# A nanobody against Darcynin

The target is Darcynin from Mesoterricola, possibly one domain of it: MKYMVVMTMKFSSAWLAMPREQRNRFNETRLGPILGRYQERVRLRFFDAEAFRADVSDFVLFEFEDPKDYYFLMEELRDTELFTQDWITVKDLFLGIEGGYREFEKEMQHE

The starting binder is a 113-residue nanobody: QVQLQESGGGLVQPGGSLRLSCAASGTTLSDKQVGWYRQAPGKERELVASIGILDATYYAESVEGRFTISRDNVKNTLYLQMNSLKPEDTAMYYCRDRNTDSWGQGTQVTVSS

Backbone model:
Amino acid sequence: MKYMVVMTMKFSSAWLAMPREQRNRFNETRLGPILGRYQERVRLRFFDAEAFRADVSDFVLFEFEDPKDYYFLMEELRDTELFTQDWITVKDLFLGIEGGYREFEKEMQHE
Amino acid sequence: QVQLQESGGGLVQPGGSLRLSCAASGTTLSDKQVGWYRQAPGKERELVASIGILDATYYAESVEGRFTISRDNVKNTLYLQMNSLKPEDTAMYYCRDRNTDSWGQGTQVTVSS
Repeated sequence: MKYMVVMTMKFSSAWLAMPREQRNRFNETRLGPILGRYQERVRLRFFDAEAFRADVSDFVLFEFEDPKDYYFLMEELRDTELFTQDWITVKDLFLGIEGGYREFEKEMQHE
Repeated sequence: QVQLQESGGGLVQPGGSLRLSCAASGTTLSDKQVGWYRQAPGKERELVASIGILDATYYAESVEGRFTISRDNVKNTLYLQMNSLKPEDTAMYYCRDRNTDSWGQGTQVTVSS
């Protein structure tokens, strides 16, 4: 069963004011190792949203089959400066199940 | 149609260098999870390096410090600079776009003494 989490967020002024070289170093030395460890278990897609909503700059889609993989990824991300220094603010976070109704119907047919 | 075309492989002596290229068409590589995988004979395909959202980079422990991944958004091309090559780096190297689950056809790297 496939799950999708949609996370909408806004990058803070502290992040945006940071020199690009410093942001690149964070992405390379902190964020990259975390995302790489999970890349086969959680697929991420990143979207620019600032042209469409004033209070959201970006959103991320997290696709996974095991909710534990998503949860562990978020635990590691939460320990980074993205969260501990409020470089991003999460606006909305919601979960969907792909084909959940279809799977339910299949189960009922075997009863 | 997404197409990924690897080049730059070859035969090289231990300690040598190669630069792999992956030209993409039908998709853009910017802001996506893209990377290099390798498969040695009789082994499973393994992730070597990737670059993803926010240009976050990842390297397998076996290549960290020797390999550098980069992408050129103007040329829509992913690169892997491989330095200090060792015989254990011998493998077929594949480019992958994680977002479309697309693979290239591979380029052979052979490091022999």

The target's site combines helices, carrying Trp15, Asn27, Leu31, Leu35, Gly36, Gln39 and Glu40, with strands carrying Phe11 and Arg43 to Phe46. Numbering is sequential along each chain and follows no antibody scheme. All structures and binding effects here are model predictions, not experimental findings.

Each candidate is made from the best design so far, the template, and compared with it. Changed residues always belong to the binder, and their contact partners to the target.

## The helical face

Problem: Leu54 in CDR2 rests against Phe11, Leu31 and Phe46, and its backbone hydrogen-bonds to Asn27. Arg98 in CDR3 bonds to Gln39's backbone and to Arg43, despite their like charges. What do Leu54→Thr and Arg98→Trp do?

Solution: Predicted affinity falls sharply, and the model cannot place the binder reliably. Lost hydrophobic contact or the bulky indole could be responsible.

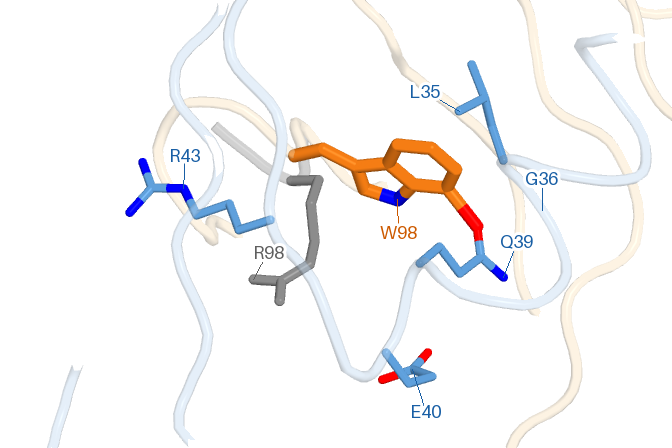
Arg98→Trp near the target's Gln39, Glu40 and Arg43, with the old side chain gray, the new one orange and target residues blue. These views use one predicted model apiece and draw its polar contacts as dashes; the text counts only contacts that most of the models share.

Problem: Asp55 grazes Asn27, while Tyr58 lies against Gly36. How do Asp55→Tyr and Tyr58→Gly fare?

Solution: The candidate ranks far lower, with an uncertain binding mode. Glycine leaves a helix surface open for a ring to cover, so removing Tyr58 may be costly, though Tyr55 could also contribute.

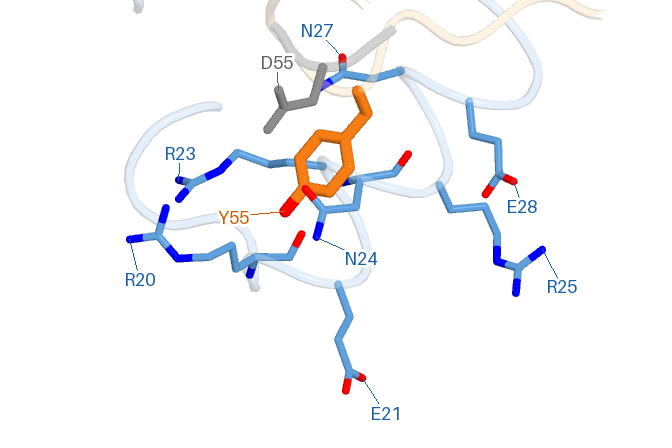
Asp55→Tyr, overlaid on the template's pose, near the target's Asn24, Asn27 and Glu28.

Problem: Ser50 hydrogen-bonds to Gln39, and Ala56 touches Asn27 and Leu31. What follows from Ser50→Leu with Ala56→Gln?

Solution: Predicted binding is much weaker, and no dependable arrangement emerges. Both side chains grow and leucine cannot replace serine's bond, so crowding and lost bonding are plausible causes.

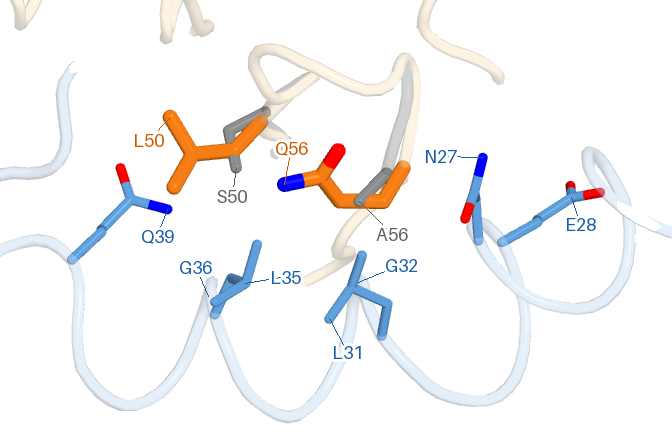
Ser50→Leu and Ala56→Gln, overlaid on the template's pose, near the target's Asn27, Leu31 and Gln39.

Problem: Ser50→Asp and Tyr58→Phe alter the partners of Gln39 and Gly36. Where does this pair rank?

Solution: Far below the template, with its placement in doubt. Phenylalanine keeps the ring, so suspicion falls on the new charge, but neither change is isolated here.

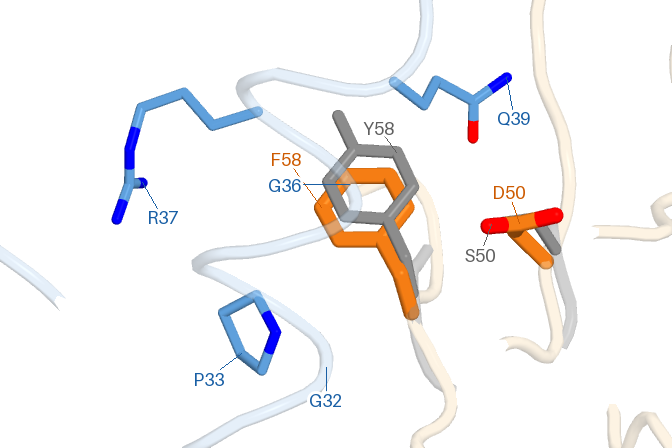
Ser50→Asp and Tyr58→Phe near the target's Gly36 and Gln39.

## The strand edge and the hydrophobic patch

Problem: Lys32 in CDR1 has no lasting target contact. What does Lys32→Asp do?

Solution: Predicted affinity rises, and this becomes the template. Asp32 hydrogen-bonds to Phe46's backbone, and the binder's Gln33 gains bonds to the backbones of Gln39 and Val42, although its Tyr37 loses one to Gln39. A carboxylate can accept a bond from an exposed backbone NH, and probably suits the target's nearby arginines better than lysine does.

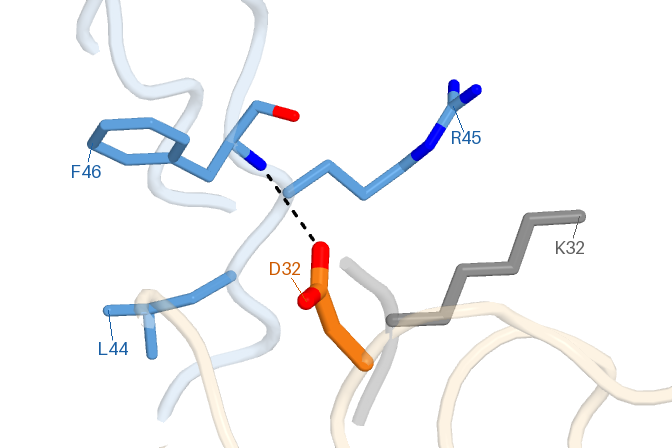
Lys32→Asp beside the target's Leu44, Arg45 and Phe46.

Problem: Leu54 still meets Phe11, Leu31 and Phe46, while Asp55 has no steady partner. What about Leu54→Met with Asp55→His?

Solution: The candidate ranks higher, and both changes carry forward. Met54 keeps leucine's contacts and also reaches Trp15, while His55 stays free. Flexible methionine may fit the patch well, but removing aspartate's charge could matter too.

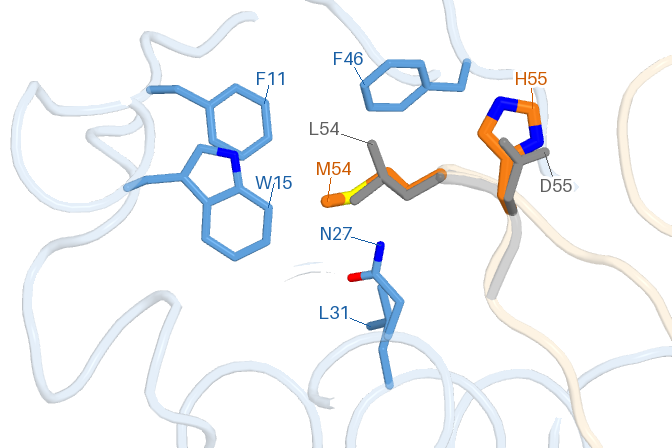
Leu54→Met and Asp55→His with the target's Phe11, Trp15, Asn27, Leu31 and Phe46.

Problem: Gln33 bonds to the backbones of Gln39, Val42 and Leu44, and Val34 only brushes Gln39. What is the effect of Gln33→Arg and Val34→Ile?

Solution: Predicted affinity drops steeply, leaving the complex poorly defined. Arginine probably cannot reproduce the amide's bonding, and it brings positive charge toward the target's Arg43.

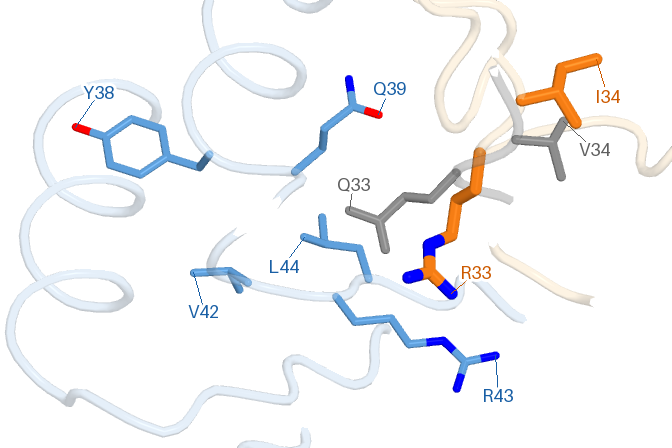
Gln33→Arg and Val34→Ile near the target's Gln39, Val42, Arg43 and Leu44.

Problem: Met54 touches Phe11, Trp15, Leu31 and Phe46. What happens with Met54→His?

Solution: Predicted binding is about the same, and the template stays. His54 keeps only the backbone bond to Asn27, and the binder's Asp32 and Ile53 lose contacts, but its His55 now meets Asn24 and Glu28. Those gains may compensate, or methionine's contacts may be worth less than they appear.

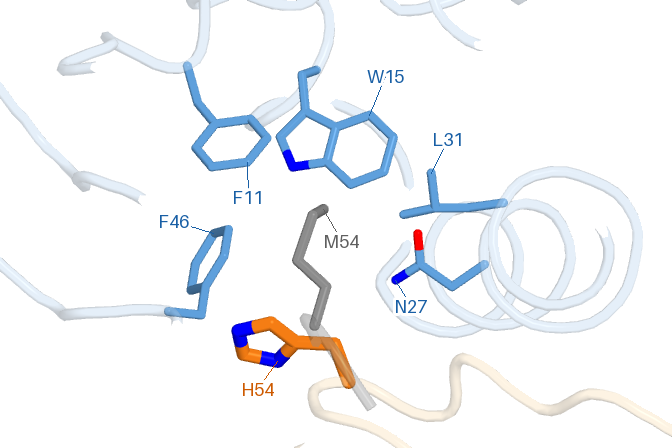
Met54→His beside the target's Phe11, Trp15, Asn27, Leu31 and Phe46.

Problem: Met54 occupies the hydrophobic patch, Tyr58 covers Gly32, Pro33 and Gly36, and Arg98 now forms a salt bridge with Glu40. How do Met54→Ile, Tyr58→Ile and Arg98→Tyr compare?

Solution: They are far inferior by the score, with no trustworthy placement. A side chain branches near the backbone, a flat ring disappears and a salt bridge becomes impossible; any of these might be responsible.

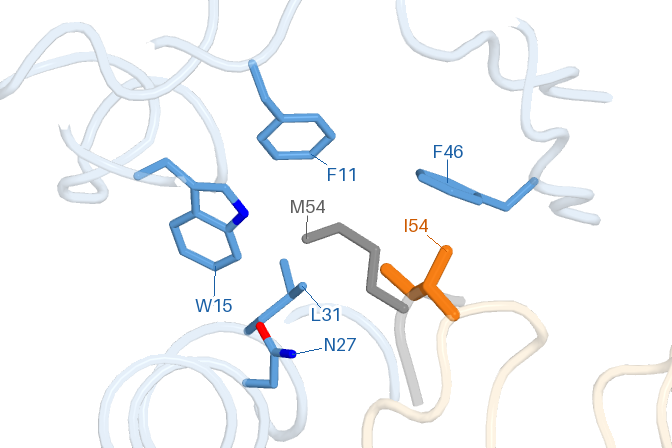
Met54→Ile, overlaid on the template's pose, near the target's Phe11, Trp15, Leu31 and Phe46.

Problem: Ser50 makes only slight contact with Gln39 in this template. Asn99 lies against Arg43 and Arg45 and bonds to Leu44's backbone. What do Ser50→Asp and Asn99→Tyr bring?

Solution: Much weaker predicted binding, and an unresolved orientation. Tyrosine may be too large for the strand edge, though Asp50 is again a suspect.

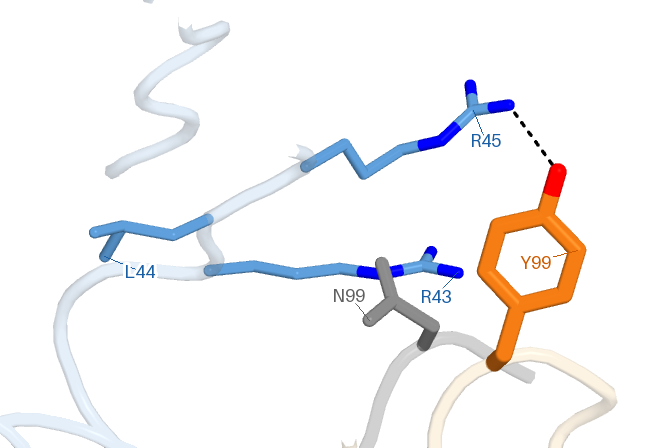
Asn99→Tyr beside the target's Arg43, Leu44 and Arg45.

Problem: Ser30 makes no stable contact with the target. Does Ser30→Asn matter?

Solution: The candidate ranks lower. Asn30 has no partner either, but the binder's Asp32 loses its bond to Phe46, and its Gln33 and Asn99 lose contact with Leu44 and Arg43, respectively. This suggests an indirect effect through loop shape.

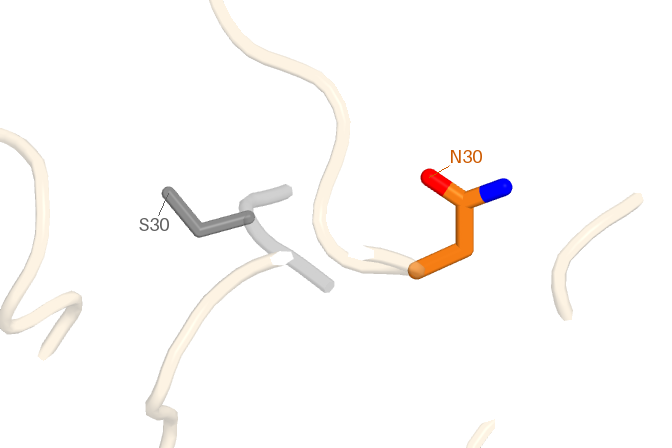
Ser30→Asn, with the template overlaid on the new pose and no target residue near enough to draw.

## Around the target's Leu35 and Gln39

Problem: Ser30, Asp31 and Gly52 all lack steady target contacts. What comes of Ser30→Asn, Asp31→Tyr and Gly52→Leu together?

Solution: Predicted binding is stronger, and all three enter the template. Leu52 settles against Leu35 and Gln39, while Asn30 and Tyr31 remain free. The binder's Asp32 gains contact with Arg45, and its Gln33 trades bonds to the Val42 and Leu44 backbones for another to Gln39. Leucine plausibly fills a gap left by glycine, but its effect is not separated from the other two.

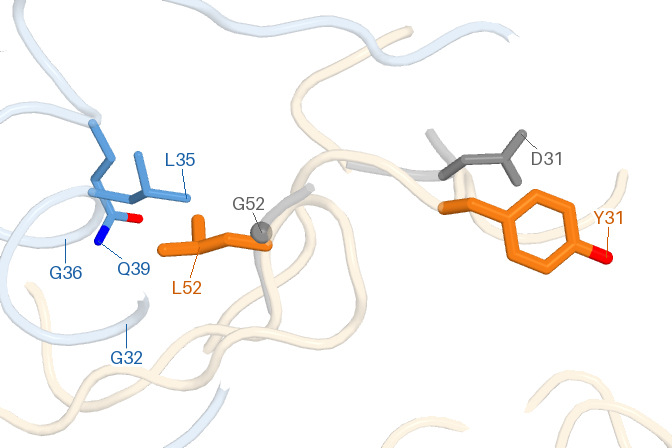
Gly52→Leu and Asp31→Tyr, with the target's Leu35, Gly36 and Gln39.

Problem: Ser50 bonds to Gln39, Leu52 touches Leu35 and Gln39, and Asn99 bonds to Arg43. Where do Ser50→Tyr, Leu52→Phe and Asn99→Asp lead?

Solution: Predicted affinity falls a long way. Asp99 gains a salt bridge with Arg43 and Phe52 adds contact with Gly36, but Tyr50 merely leans on Gln39, and the binder's Gln33 loses its bonds to that residue. The two rings may disrupt the bonding around Gln39, outweighing the gains.

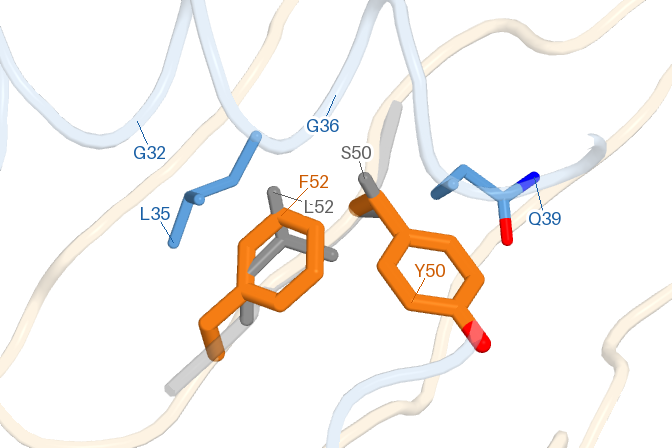
Ser50→Tyr and Leu52→Phe near the target's Leu35, Gly36 and Gln39.

Problem: With Ser50 bonded to Gln39 and Tyr58 over Gly36, how do Ser50→Arg and Tyr58→His rank?

Solution: Far lower, and the model settles on no clear complex. Arginine may not fit serine's space, and histidine offers a smaller, more polar cover for the helix.

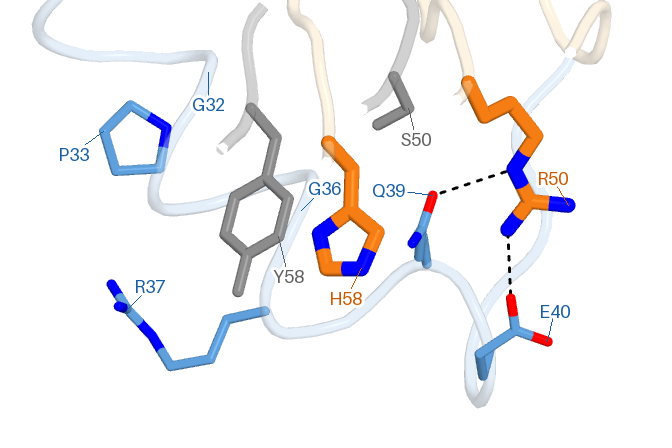
Ser50→Arg and Tyr58→His near the target's Gly36 and Gln39.

Problem: What does Ser50→Asp do alone, replacing the hydroxyl that bonds to Gln39?

Solution: Predicted binding is much weaker. Asp50 hardly reaches Gln39, and the binder's Asp32 and Gln33 lose their bonds to the Phe46 and Gln39 backbones. This change suffices for a large loss, suggesting that the position needs a small, neutral side chain.

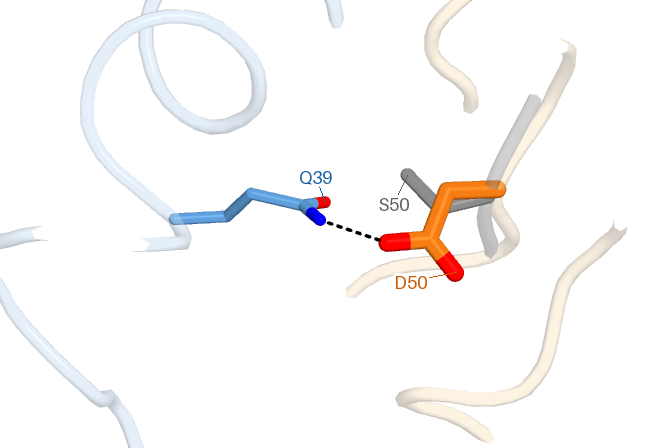
Ser50→Asp beside the target's Gln39.

Problem: Met54 now contacts Phe11, Trp15, Asn27, Leu31 and Phe46. What does the reversal Met54→Leu do?

Solution: Predicted affinity is essentially unchanged, so Met54 stays. Leu54 keeps the backbone bond to Asn27 but touches only Asn27 and Phe46. Methionine's extra reach seems to add little, which cautions against crediting it for the earlier gain with His55.

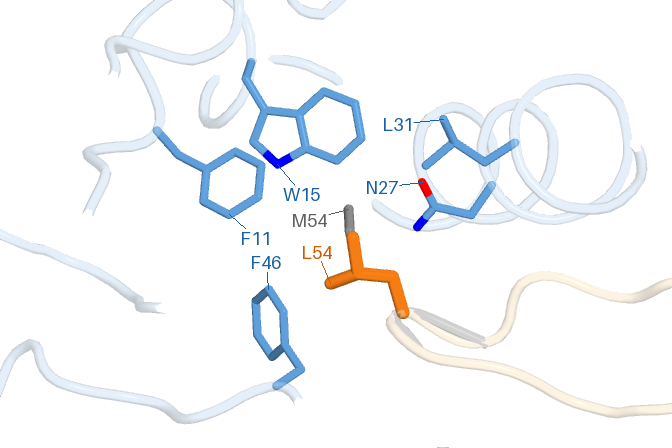
Met54→Leu with the target's Phe11, Trp15, Asn27, Leu31 and Phe46.

Problem: Ser50→Leu and Tyr58→Lys replace the residues that meet Gln39 and Gly36. How does this candidate do?

Solution: It is much inferior by the score and cannot be positioned with confidence. Losing the hydroxyl or the ring could explain this, as could lysine's charge near the target's Arg37.

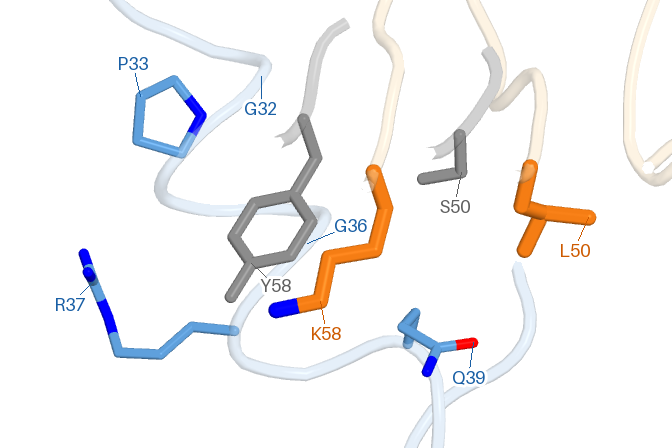
Ser50→Leu and Tyr58→Lys near the target's Gly36, Arg37 and Gln39.

Problem: Ser50 bonds to Gln39, Leu52 meets Leu35 and Gln39, and Ile53 lies against Leu35, Leu44, Arg45 and Phe46. What results from Ser50→Asp, Leu52→Tyr and Ile53→Leu?

Solution: Predicted affinity falls heavily, and the binding mode is unclear. Asp50 alone could account for that, so we learn little about the other two.

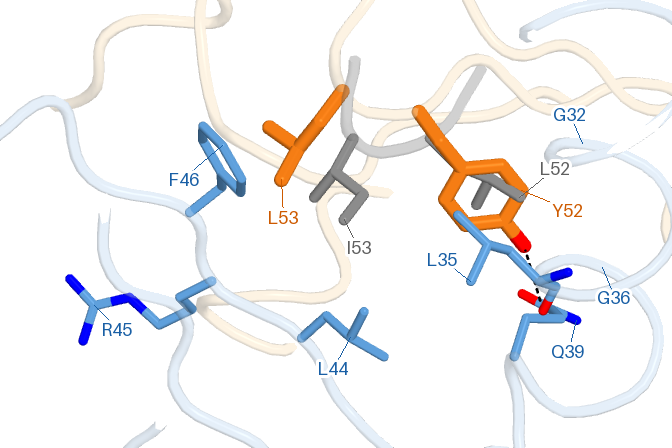
Leu52→Tyr and Ile53→Leu near the target's Leu35, Gln39, Leu44 and Phe46.

## The whole interface

The best design carries Ser30→Asn, Asp31→Tyr, Lys32→Asp, Gly52→Leu, Leu54→Met and Asp55→His. It ranks far above the start, with a confidently predicted interface.

Its sequence is: QVQLQESGGGLVQPGGSLRLSCAASGTTLNYDQVGWYRQAPGKERELVASILIMHATYYAESVEGRFTISRDNVKNTLYLQMNSLKPEDTAMYYCRDRNTDSWGQGTQVTVSS

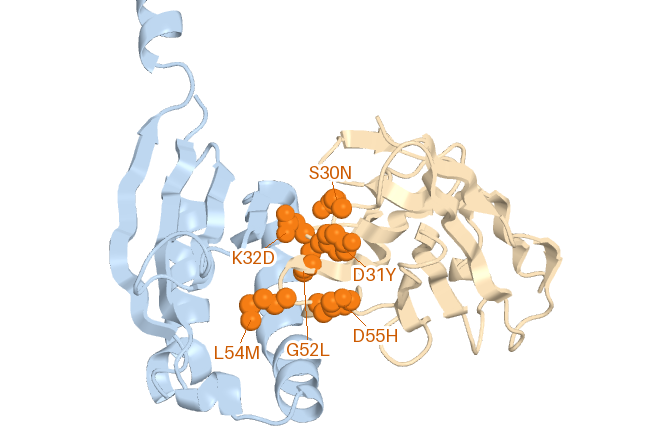
The final complex, with the target pale blue, the binder pale orange and side chains that differ from the start as orange spheres.

The predictions favor small, neutral Ser50 and the amide of Gln33 bonding to the target's Gln39, with Asp32 and Asn99 along the target's Arg43 to Phe46 strand. The binder's Tyr37 and Arg96 hold the target's Glu40, though neither was varied.

Beside these polar contacts, the favored design places aliphatic Leu52 and Ile53 against the target's Leu35, and Tyr58 over its Gly36. Binder position 54 is more tolerant: methionine, leucine and histidine all keep the backbone bond to the target's Asn27, and either replacement ranks about level with methionine.

The clearest thing to avoid is aspartate at binder position 50. Larger residues there, aromatics at 52, threonine or isoleucine at 54, and replacements of Gln33, Tyr58, Arg98 or Asn99 also accompany large predicted losses, but only in combinations, so their individual costs remain uncertain.